Client: The target is a bacterial class III aminotransferase: MAAMAARSEVLEVFAREVPYFNTFGGNPVSMAAAGAVLDVIEDEELMANAARVGTALRDELTRMAADDPRIGDVRGAGLYVGVEMVTDRESAGPDRAAAHDLVNAMRDRKVLISVCGAQGSVLKVRPPLVFSLSDVDWFCTEFADALRELR

The starting nanobody is: QVQLQESGGGLVQAGGSLRLSCAASGTISRIHIMGWYRQAPGKEREFVATIYRLGLAEYADSVKGRFTISRDNAKNTVYLQMNSLKPEDTAVYYCAVSLEHPRYLSDGTGYWGQGTQVTVSS

Folding the sequences together gives this model.
């Protein structure tokens, strides 16, 4: 139930962002539109959004890794993201303590993520399908602040 | 408590370029969202571009590839570089900002500028 859990706090943030963007789209779709057609369009938009947002999330975390030697790797596909914590870039030794400290720091910022991997040094970030670019900005801002706090 | 001052509007020939700026002043701690909207006469205000604090940006389909939004967090200023302008880009362009991520304070967090006219002649 870590970062992927449908916690009401995370869902509440996402719901507020989605209405914010929808005010730009003009008039709503006609009530006479066929339900099956709307379902297909909505599903395709969700998958395209997940791909776009997941790429933005991984790209931003990768940018942070370039500036922070405690991050050894950023990997994943779609909205599934893993962030490996290492003692330093040269040794690439797993840093379980840093991963756990970061989980705790993020929890204090009301962001729930978990650890995984054989060494317990990989942060598992799995946002919901409705995650937005605004949510990426928020998550990464909190993540950067948490990293700075642990220095 | 936040004041927005747009600048850079004007008259330009089709195919030309303009750069809009919007500086935020007042009691400001952190601006999460900055953006541009536009309104042509007789039409509803429409989204143009948004940029988040870390530099992620979104664009309306009608401007993708032609407009570039950027921001300077030290100056609390957002820019809109508008290239390959078309007559249909003619509108009043409004700057908007939100100080807080919606999770904390979603009510009334948006501020709007007075607008700057952009006119693209054919």
């Amino acid at each position: 139930m870590a970062a992927m859990a449908a916690r009401s706090e995370v869902l509440e943030v996402f719901a507020r962002e989605v209405p914010y963007f929808n005010t730009f789209g003009g008039n709503p779709v006609s009530m006479a539109a066929a339900g099956a057609v709307l379902d297909v369009i909505e599903d395709e938009e969700l998958m395209a959004n997940a791909a776009r947002v997941g790429t933005a999330l991984r790209d931003e975390l990768t940018r942070m890794a370039a500036d922070d030697p405690r991050i050894g790797d950023v990997r994943g596909a779609g909205l599934y993201v893993g962030v490996e914590m290492v003692t330093d870039r040269e040794s690439a030794g797993p840093d379980r303590a840093a991963a756990h400290d970061l989980v705790n720091a993020m929890r204090d910022r009301k962001v729930l993520i978990s650890v995984c991997g054989a060494q317990g040094s990989v942060l598992k970030v799995r946002p919901p399908l409705v995650f937005s670019l605004s949510d990426v900005d928020w998550f990464c801002t909190e993540f950067a602040d948490a990293l700075r706090e642990l220095r | 408590q936040v004041q927005l001052q747009e600048s850079g509007g004007g008259l330009v020939q089709a195919g030309g370029s303009l750069r809009l700026s919007c500086a935020a002043s007042g009691t400001i701690s952190r601006i999460h969202i900055m953006g541009w909207y536009r309104q042509a006469p007789g039409k509803e205000r429409e989204f143009v571009a948004t940029i988040y604090r870390l530099g992620l940006a979104e664009y309306a389909d009608s401007v993708k590839g032609r407009f570039t939004i950027s921001r300077d967090n030290a100056k609390n200023t957002v820019y809109l570089q508008m290239n390959s302008l078309k007559p249909e880009d003619t509108a009043v362009y409004y700057c908007a900002v939100s100080l807080e991520h919606p999770r904390y304070l979603s009510d009334g967090t948006g501020y709007w500028g007075q607008g700057t006219q952009v006119t693209v002649s054919s």

Consultant: The structures and outcomes I describe are a model's predictions, plausible but unverified by measurement.

Client: The first round puts lysine in place of binder Leu54, numbering sequentially along each chain. The leucine lies against target Glu60 and Asp137, its backbone hydrogen-bonding to Asp137. What's the binding outcome?

Consultant: A predicted reduction. The variant has no reliable pose, and the old contacts don't explain why lysine fares poorly beside two acids.

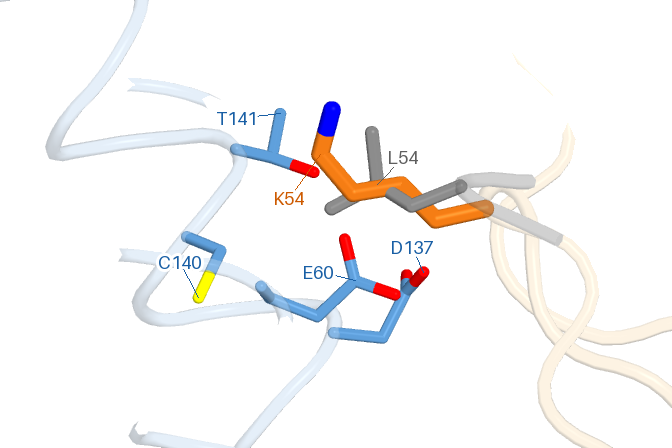
Lysine (orange) in place of Leu54 (gray), with target Glu60, Asp137, Cys140 and Thr141 in blue. Here and below, any dashes link polar atoms that lie close in one sampled model; only those that persist from model to model count as bonds in the text.

Client: I'm considering ordering threonine in place of Ile33, which only grazes target Ser134. Does it bind better or worse?

Consultant: Neither; predicted binding is about the same, so it isn't kept. The binder shifts and its Tyr104 hydrogen-bonds to target Trp138, while the threonine makes no lasting contact.

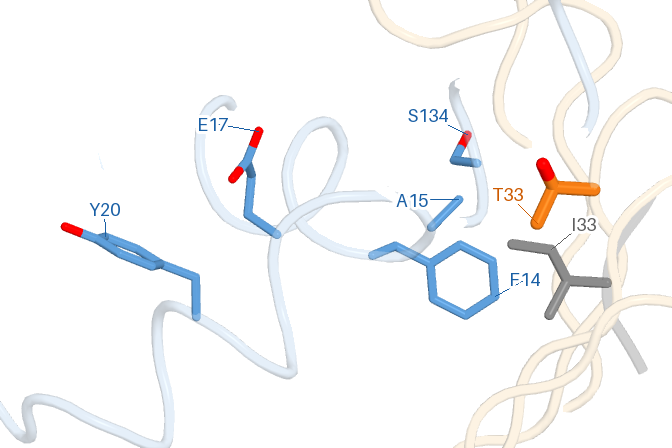
Threonine in place of Ile33, with target Tyr20 and Ser134.

Client: Binder His101 rests against target Trp138. Would arginine in its place hurt binding?

Consultant: No, the model expects no real effect, and histidine stays. The pose moves and arginine finds no consistent partner, suggesting the histidine contributes little.

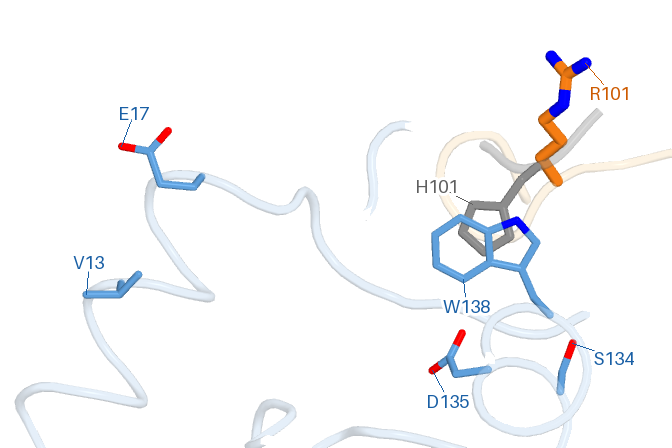
Arginine in place of His101, with target Asp135 and Trp138.

Client: Ser98 has no stable contact with the target. Does arginine in its place improve on the best design so far?

Consultant: No, predicted binding declines, and the pose is uncertain. Perhaps the long side chain disturbs the binder's CDR3 loop.

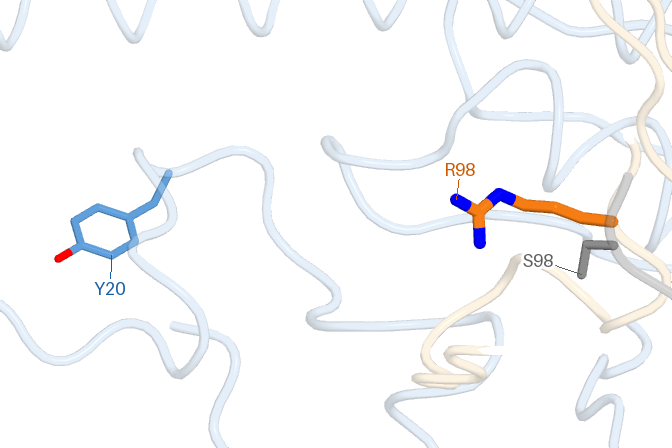
Arginine in place of Ser98, with target Tyr20.

Client: Tyr52, in CDR2, sits against target Leu133, Ser134 and Asp137. True or false: lysine in its place would boost affinity.

Consultant: False; predicted affinity falls sharply, and no clear pose emerges. A flexible, charged chain probably cannot replace the ring's broad packing surface.

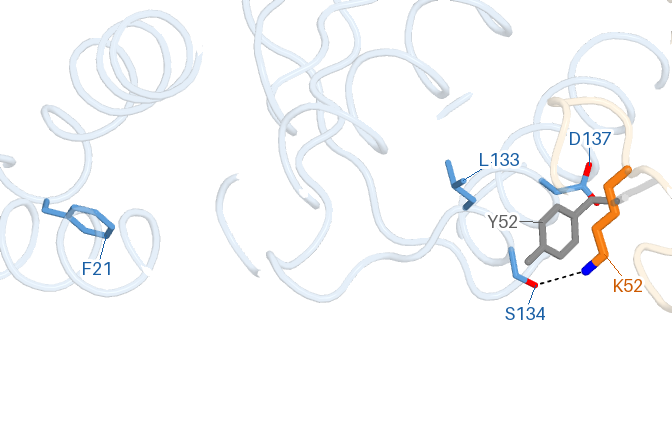
Lysine in place of Tyr52, with target Leu133, Ser134 and Asp137.

Client: What's the outcome of lysine in place of Arg103, a CDR3 residue with no regular target partner?

Consultant: No meaningful shift in predicted binding, so arginine stays. The binder repositions and lysine forms a salt bridge with target Asp135, possibly too exposed to water to add much.

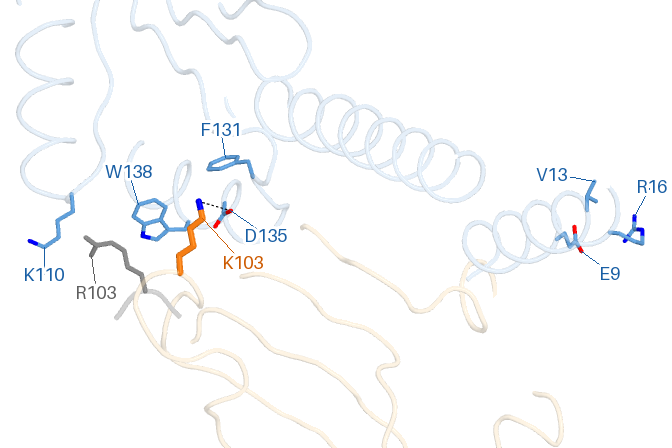
Lysine in place of Arg103, with target Asp135 and Trp138.

Client: This round combines histidine in place of Leu54, tyrosine in place of His101, tryptophan in place of Pro102 and tyrosine in place of Arg103. Leu54 touches target Glu60 and Asp137, His101 touches target Trp138, and the others lack firm contacts. Better or worse?

Consultant: Much worse, by prediction, with no dependable pose. Three adjacent aromatics may distort CDR3, but the blame can't be apportioned.

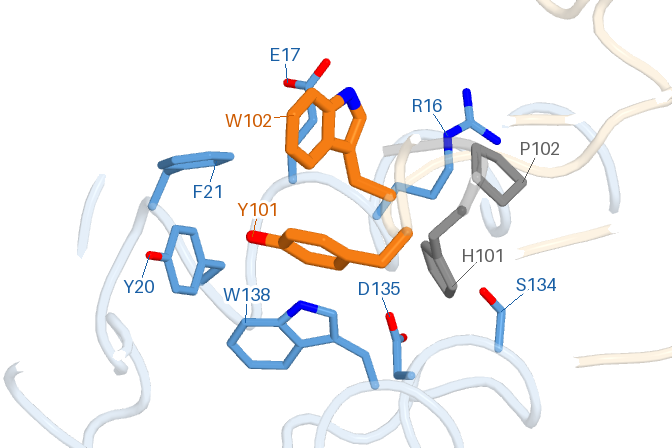
Tyrosine in place of His101 and tryptophan in place of Pro102, with target Ser134, Asp135 and Trp138.

Client: Would tryptophan in place of Leu56, which leans on target Val136 from CDR2, hurt binding?

Consultant: Yes, it's predicted to hurt. The binder can't be placed with confidence; the large ring may not fit where leucine does.

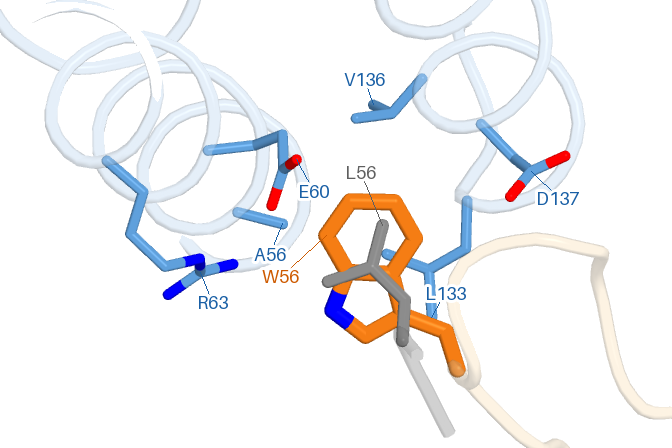
Tryptophan in place of Leu56, with target Ala56 and Val136.

Client: Take histidine in place of Leu54, aspartate in place of His101, leucine in place of Arg103 and serine in place of Asp107. Only the first two originals engage the target, at Glu60, Asp137 and Trp138. Is binding improved?

Consultant: No, modelled binding declines steeply, leaving the pose unresolved. Aspartate may be unwelcome near the target's acids, though nothing isolates its effect.

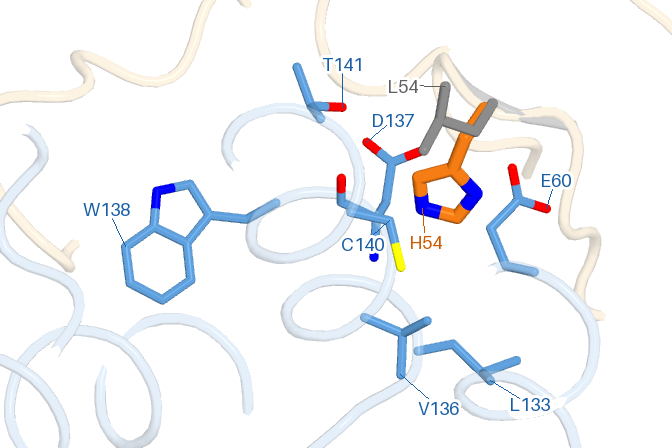
Histidine in place of Leu54, overlaid on the earlier design's pose, with target Glu60 and Asp137.

Client: True or false: alanine in place of Tyr52, the ring against target Leu133, Ser134 and Asp137, would boost affinity.

Consultant: False; computed affinity drops a long way, with no trustworthy pose. As with lysine, losing the ring's packing is the likely cause.

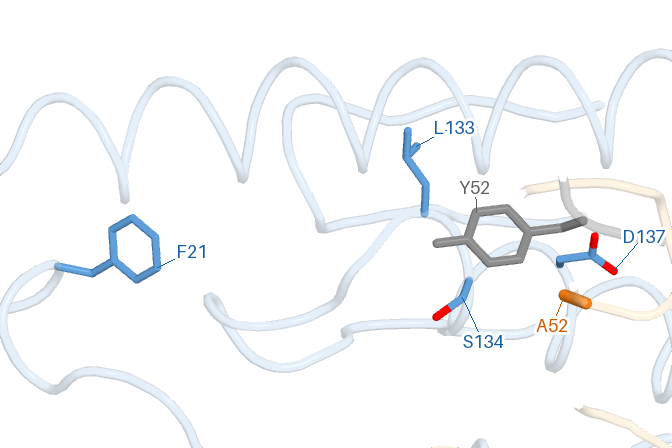
Alanine in place of Tyr52, with target Leu133, Ser134 and Asp137.

Client: What comes of alanine in place of Leu54, which contacts target Glu60 and Asp137?

Consultant: A reduction in predicted binding. The pose is unclear, but a methyl group probably covers too little of that surface.

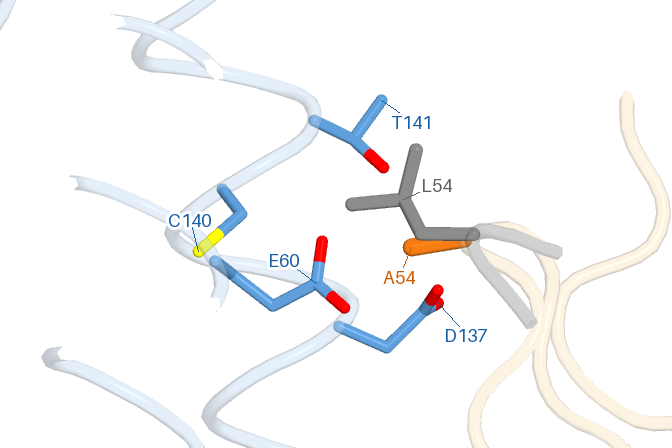
Alanine in place of Leu54, with target Glu60 and Asp137.

Client: Another candidate has histidine in place of Arg30, phenylalanine in place of Tyr52, proline in place of Leu56 and aspartate in place of Pro102. Arg30 touches target Thr141 and salt-bridges to Asp145; Tyr52 and Leu56 cover target Leu133, Ser134, Val136 and Asp137; Pro102 has no firm contact. Better or worse?

Consultant: Worse; expected binding drops, without a settled pose. Losing the salt bridge could contribute, as could any of the other mutations.

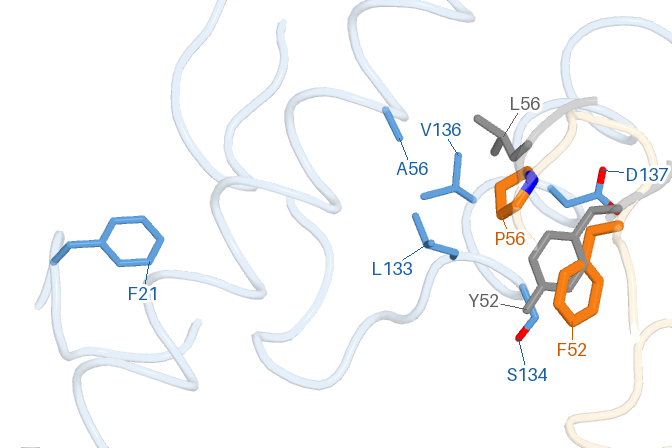
Phenylalanine in place of Tyr52 and proline in place of Leu56, with target Leu133, Val136 and Asp137.

Client: Would tyrosine in place of Arg103 hurt on its own? That arginine has no persistent target contact.

Consultant: Yes, it's predicted to hurt, and the pose becomes doubtful. Since lysine is tolerated, positive charge may matter here. The starting nanobody remains the best design so far.

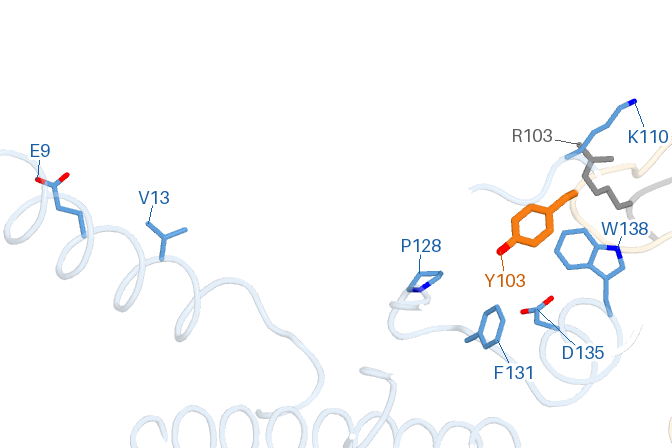
Tyrosine in place of Arg103, with target Asp135 and Trp138.

Client: Does valine in place of Pro102, also without a stable contact, improve binding?

Consultant: Yes, predicted binding improves, making this the best design so far. The pose shifts, and the valine's backbone hydrogen-bonds to target Ser134. Replacing proline frees the backbone and supplies an amide hydrogen, either of which may allow that bond.

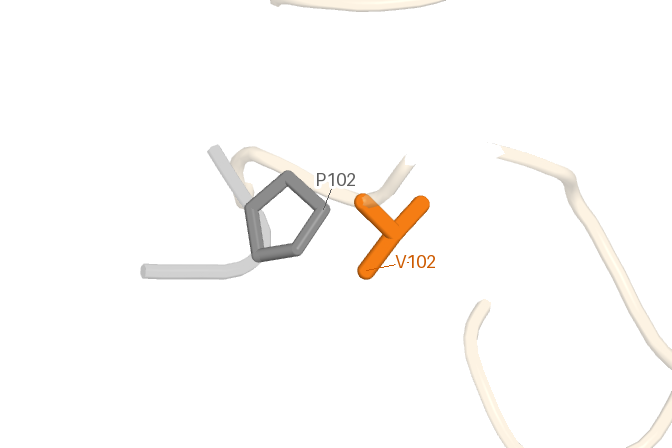
Valine in place of Pro102, with the earlier binder overlaid on the variant's pose.

Client: Onto that go arginine in place of Leu54, arginine in place of Glu100, tryptophan in place of His101 and glutamate in place of Gly108. Leu54 now touches target Glu60, Asp137 and Cys140. His101 touches target Ser134 and Trp138 and hydrogen-bonds to Asp135. The other two lack regular partners. True or false: affinity rises.

Consultant: True, predicted affinity rises, and all four mutations carry forward. Arg54 keeps the backbone bond to target Asp137, packs against Asp137 and Cys140, and salt-bridges to Glu60. Trp101 hydrogen-bonds to target Asp137 and lies against it, Trp138 and Thr141. Arg100 and Glu108 make no lasting contact. Charge pairing and broader packing plausibly help, but neither is isolated, and lysine's result at 54 suggests charge alone isn't enough.

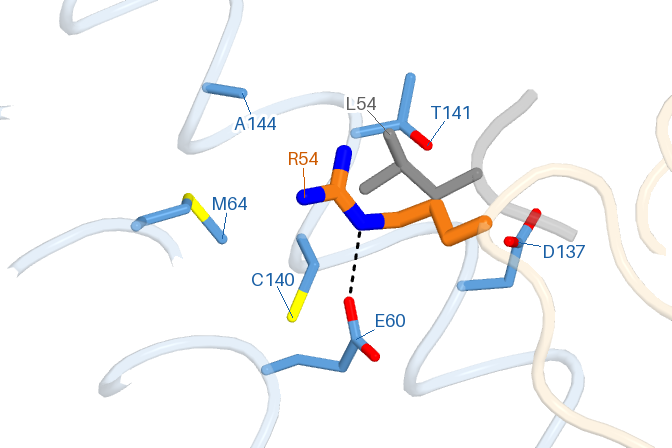
Arginine in place of Leu54, with target Glu60, Asp137 and Cys140.

Client: What's the outcome of arginine in place of that Trp101, which spans target Asp137, Trp138 and Thr141?

Consultant: A predicted reduction, so tryptophan stays. Arginine salt-bridges to target Asp137 and still touches Trp138, but loses Thr141. The broad ring seems worth more than an added charge pair.

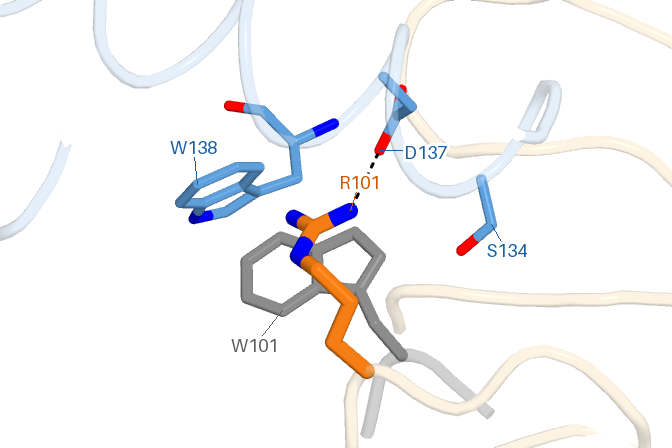
Arginine in place of Trp101, with the earlier binder overlaid on the variant's pose, beside target Ser134, Asp137 and Trp138.

Client: I'm weighing proline in place of Tyr104, which has no consistent target contact. Better or worse than the best design so far?

Consultant: Better; modelled binding improves, and proline is kept, though it has no steady partner either. Trp101 gains a backbone hydrogen bond to target Ser134. Meanwhile, binder Glu58 loses a salt bridge with target Arg52, Val102 its bond to target Ser134, and Arg103 its bond to the backbone of target Val130. Those contacts don't explain the gain; proline may stiffen the loop favorably.

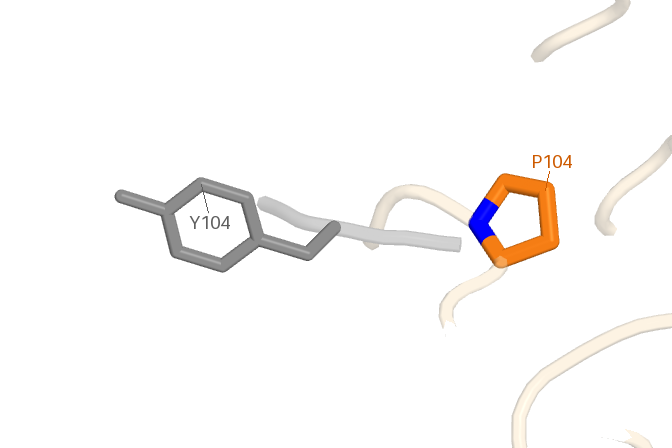
Proline in place of Tyr104, with the earlier binder overlaid on the variant's pose.

Client: Would tyrosine in place of binder Arg53, whose backbone hydrogen-bonds to target Asp137, hurt?

Consultant: Yes, it's predicted to hurt, so arginine stays. The backbone bond survives, so the cost may lie in removing positive charge near an acidic surface.

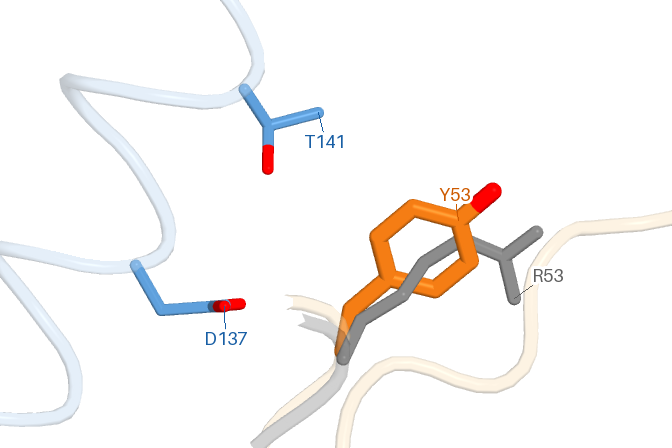
Tyrosine in place of Arg53, with target Asp137 and Thr141.

Client: Which design is best overall?

Consultant: The one carrying Arg54, Arg100, Trp101, Val102, Pro104 and Glu108. It is predicted to bind far better than the start, with moderate confidence in its interface: QVQLQESGGGLVQAGGSLRLSCAASGTISRIHIMGWYRQAPGKEREFVATIYRRGLAEYADSVKGRFTISRDNAKNTVYLQMNSLKPEDTAVYYCAVSLRWVRPLSDETGYWGQGTQVTVSS

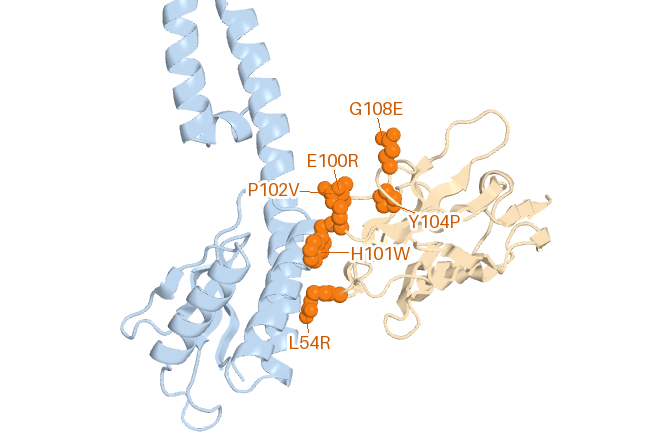
The final complex, with the target pale blue, the binder pale orange and the mutated side chains as orange spheres.

Client: What does this target want from a binder?

Consultant: The predictions favor aromatic packing and well-placed positive charge on a mostly helical, acidic patch around target Asp137. Binder Tyr52 covers target Leu133, Ser134 and Asp137, while binder Trp101 spans target Asp137, Trp138 and Thr141. Arginines suit binder positions 53 and 54, whose backbones both bond to Asp137, with Arg54 also pairing with target Glu60. Binder Arg30 pairs with target Asp145, despite the like charge of target Arg148 nearby. A medium-sized hydrophobic residue, Leu56, fits against target Ala56 and Val136, and binder Glu58 rests on target Leu133. Valine at 102 and proline at 104 probably help by shaping CDR3.

The predictions argue against removing the ring at binder position 52, and against lysine or alanine at 54, tryptophan at 56, arginine at 98, tyrosine at 53 or 103, and trading Trp101 for arginine.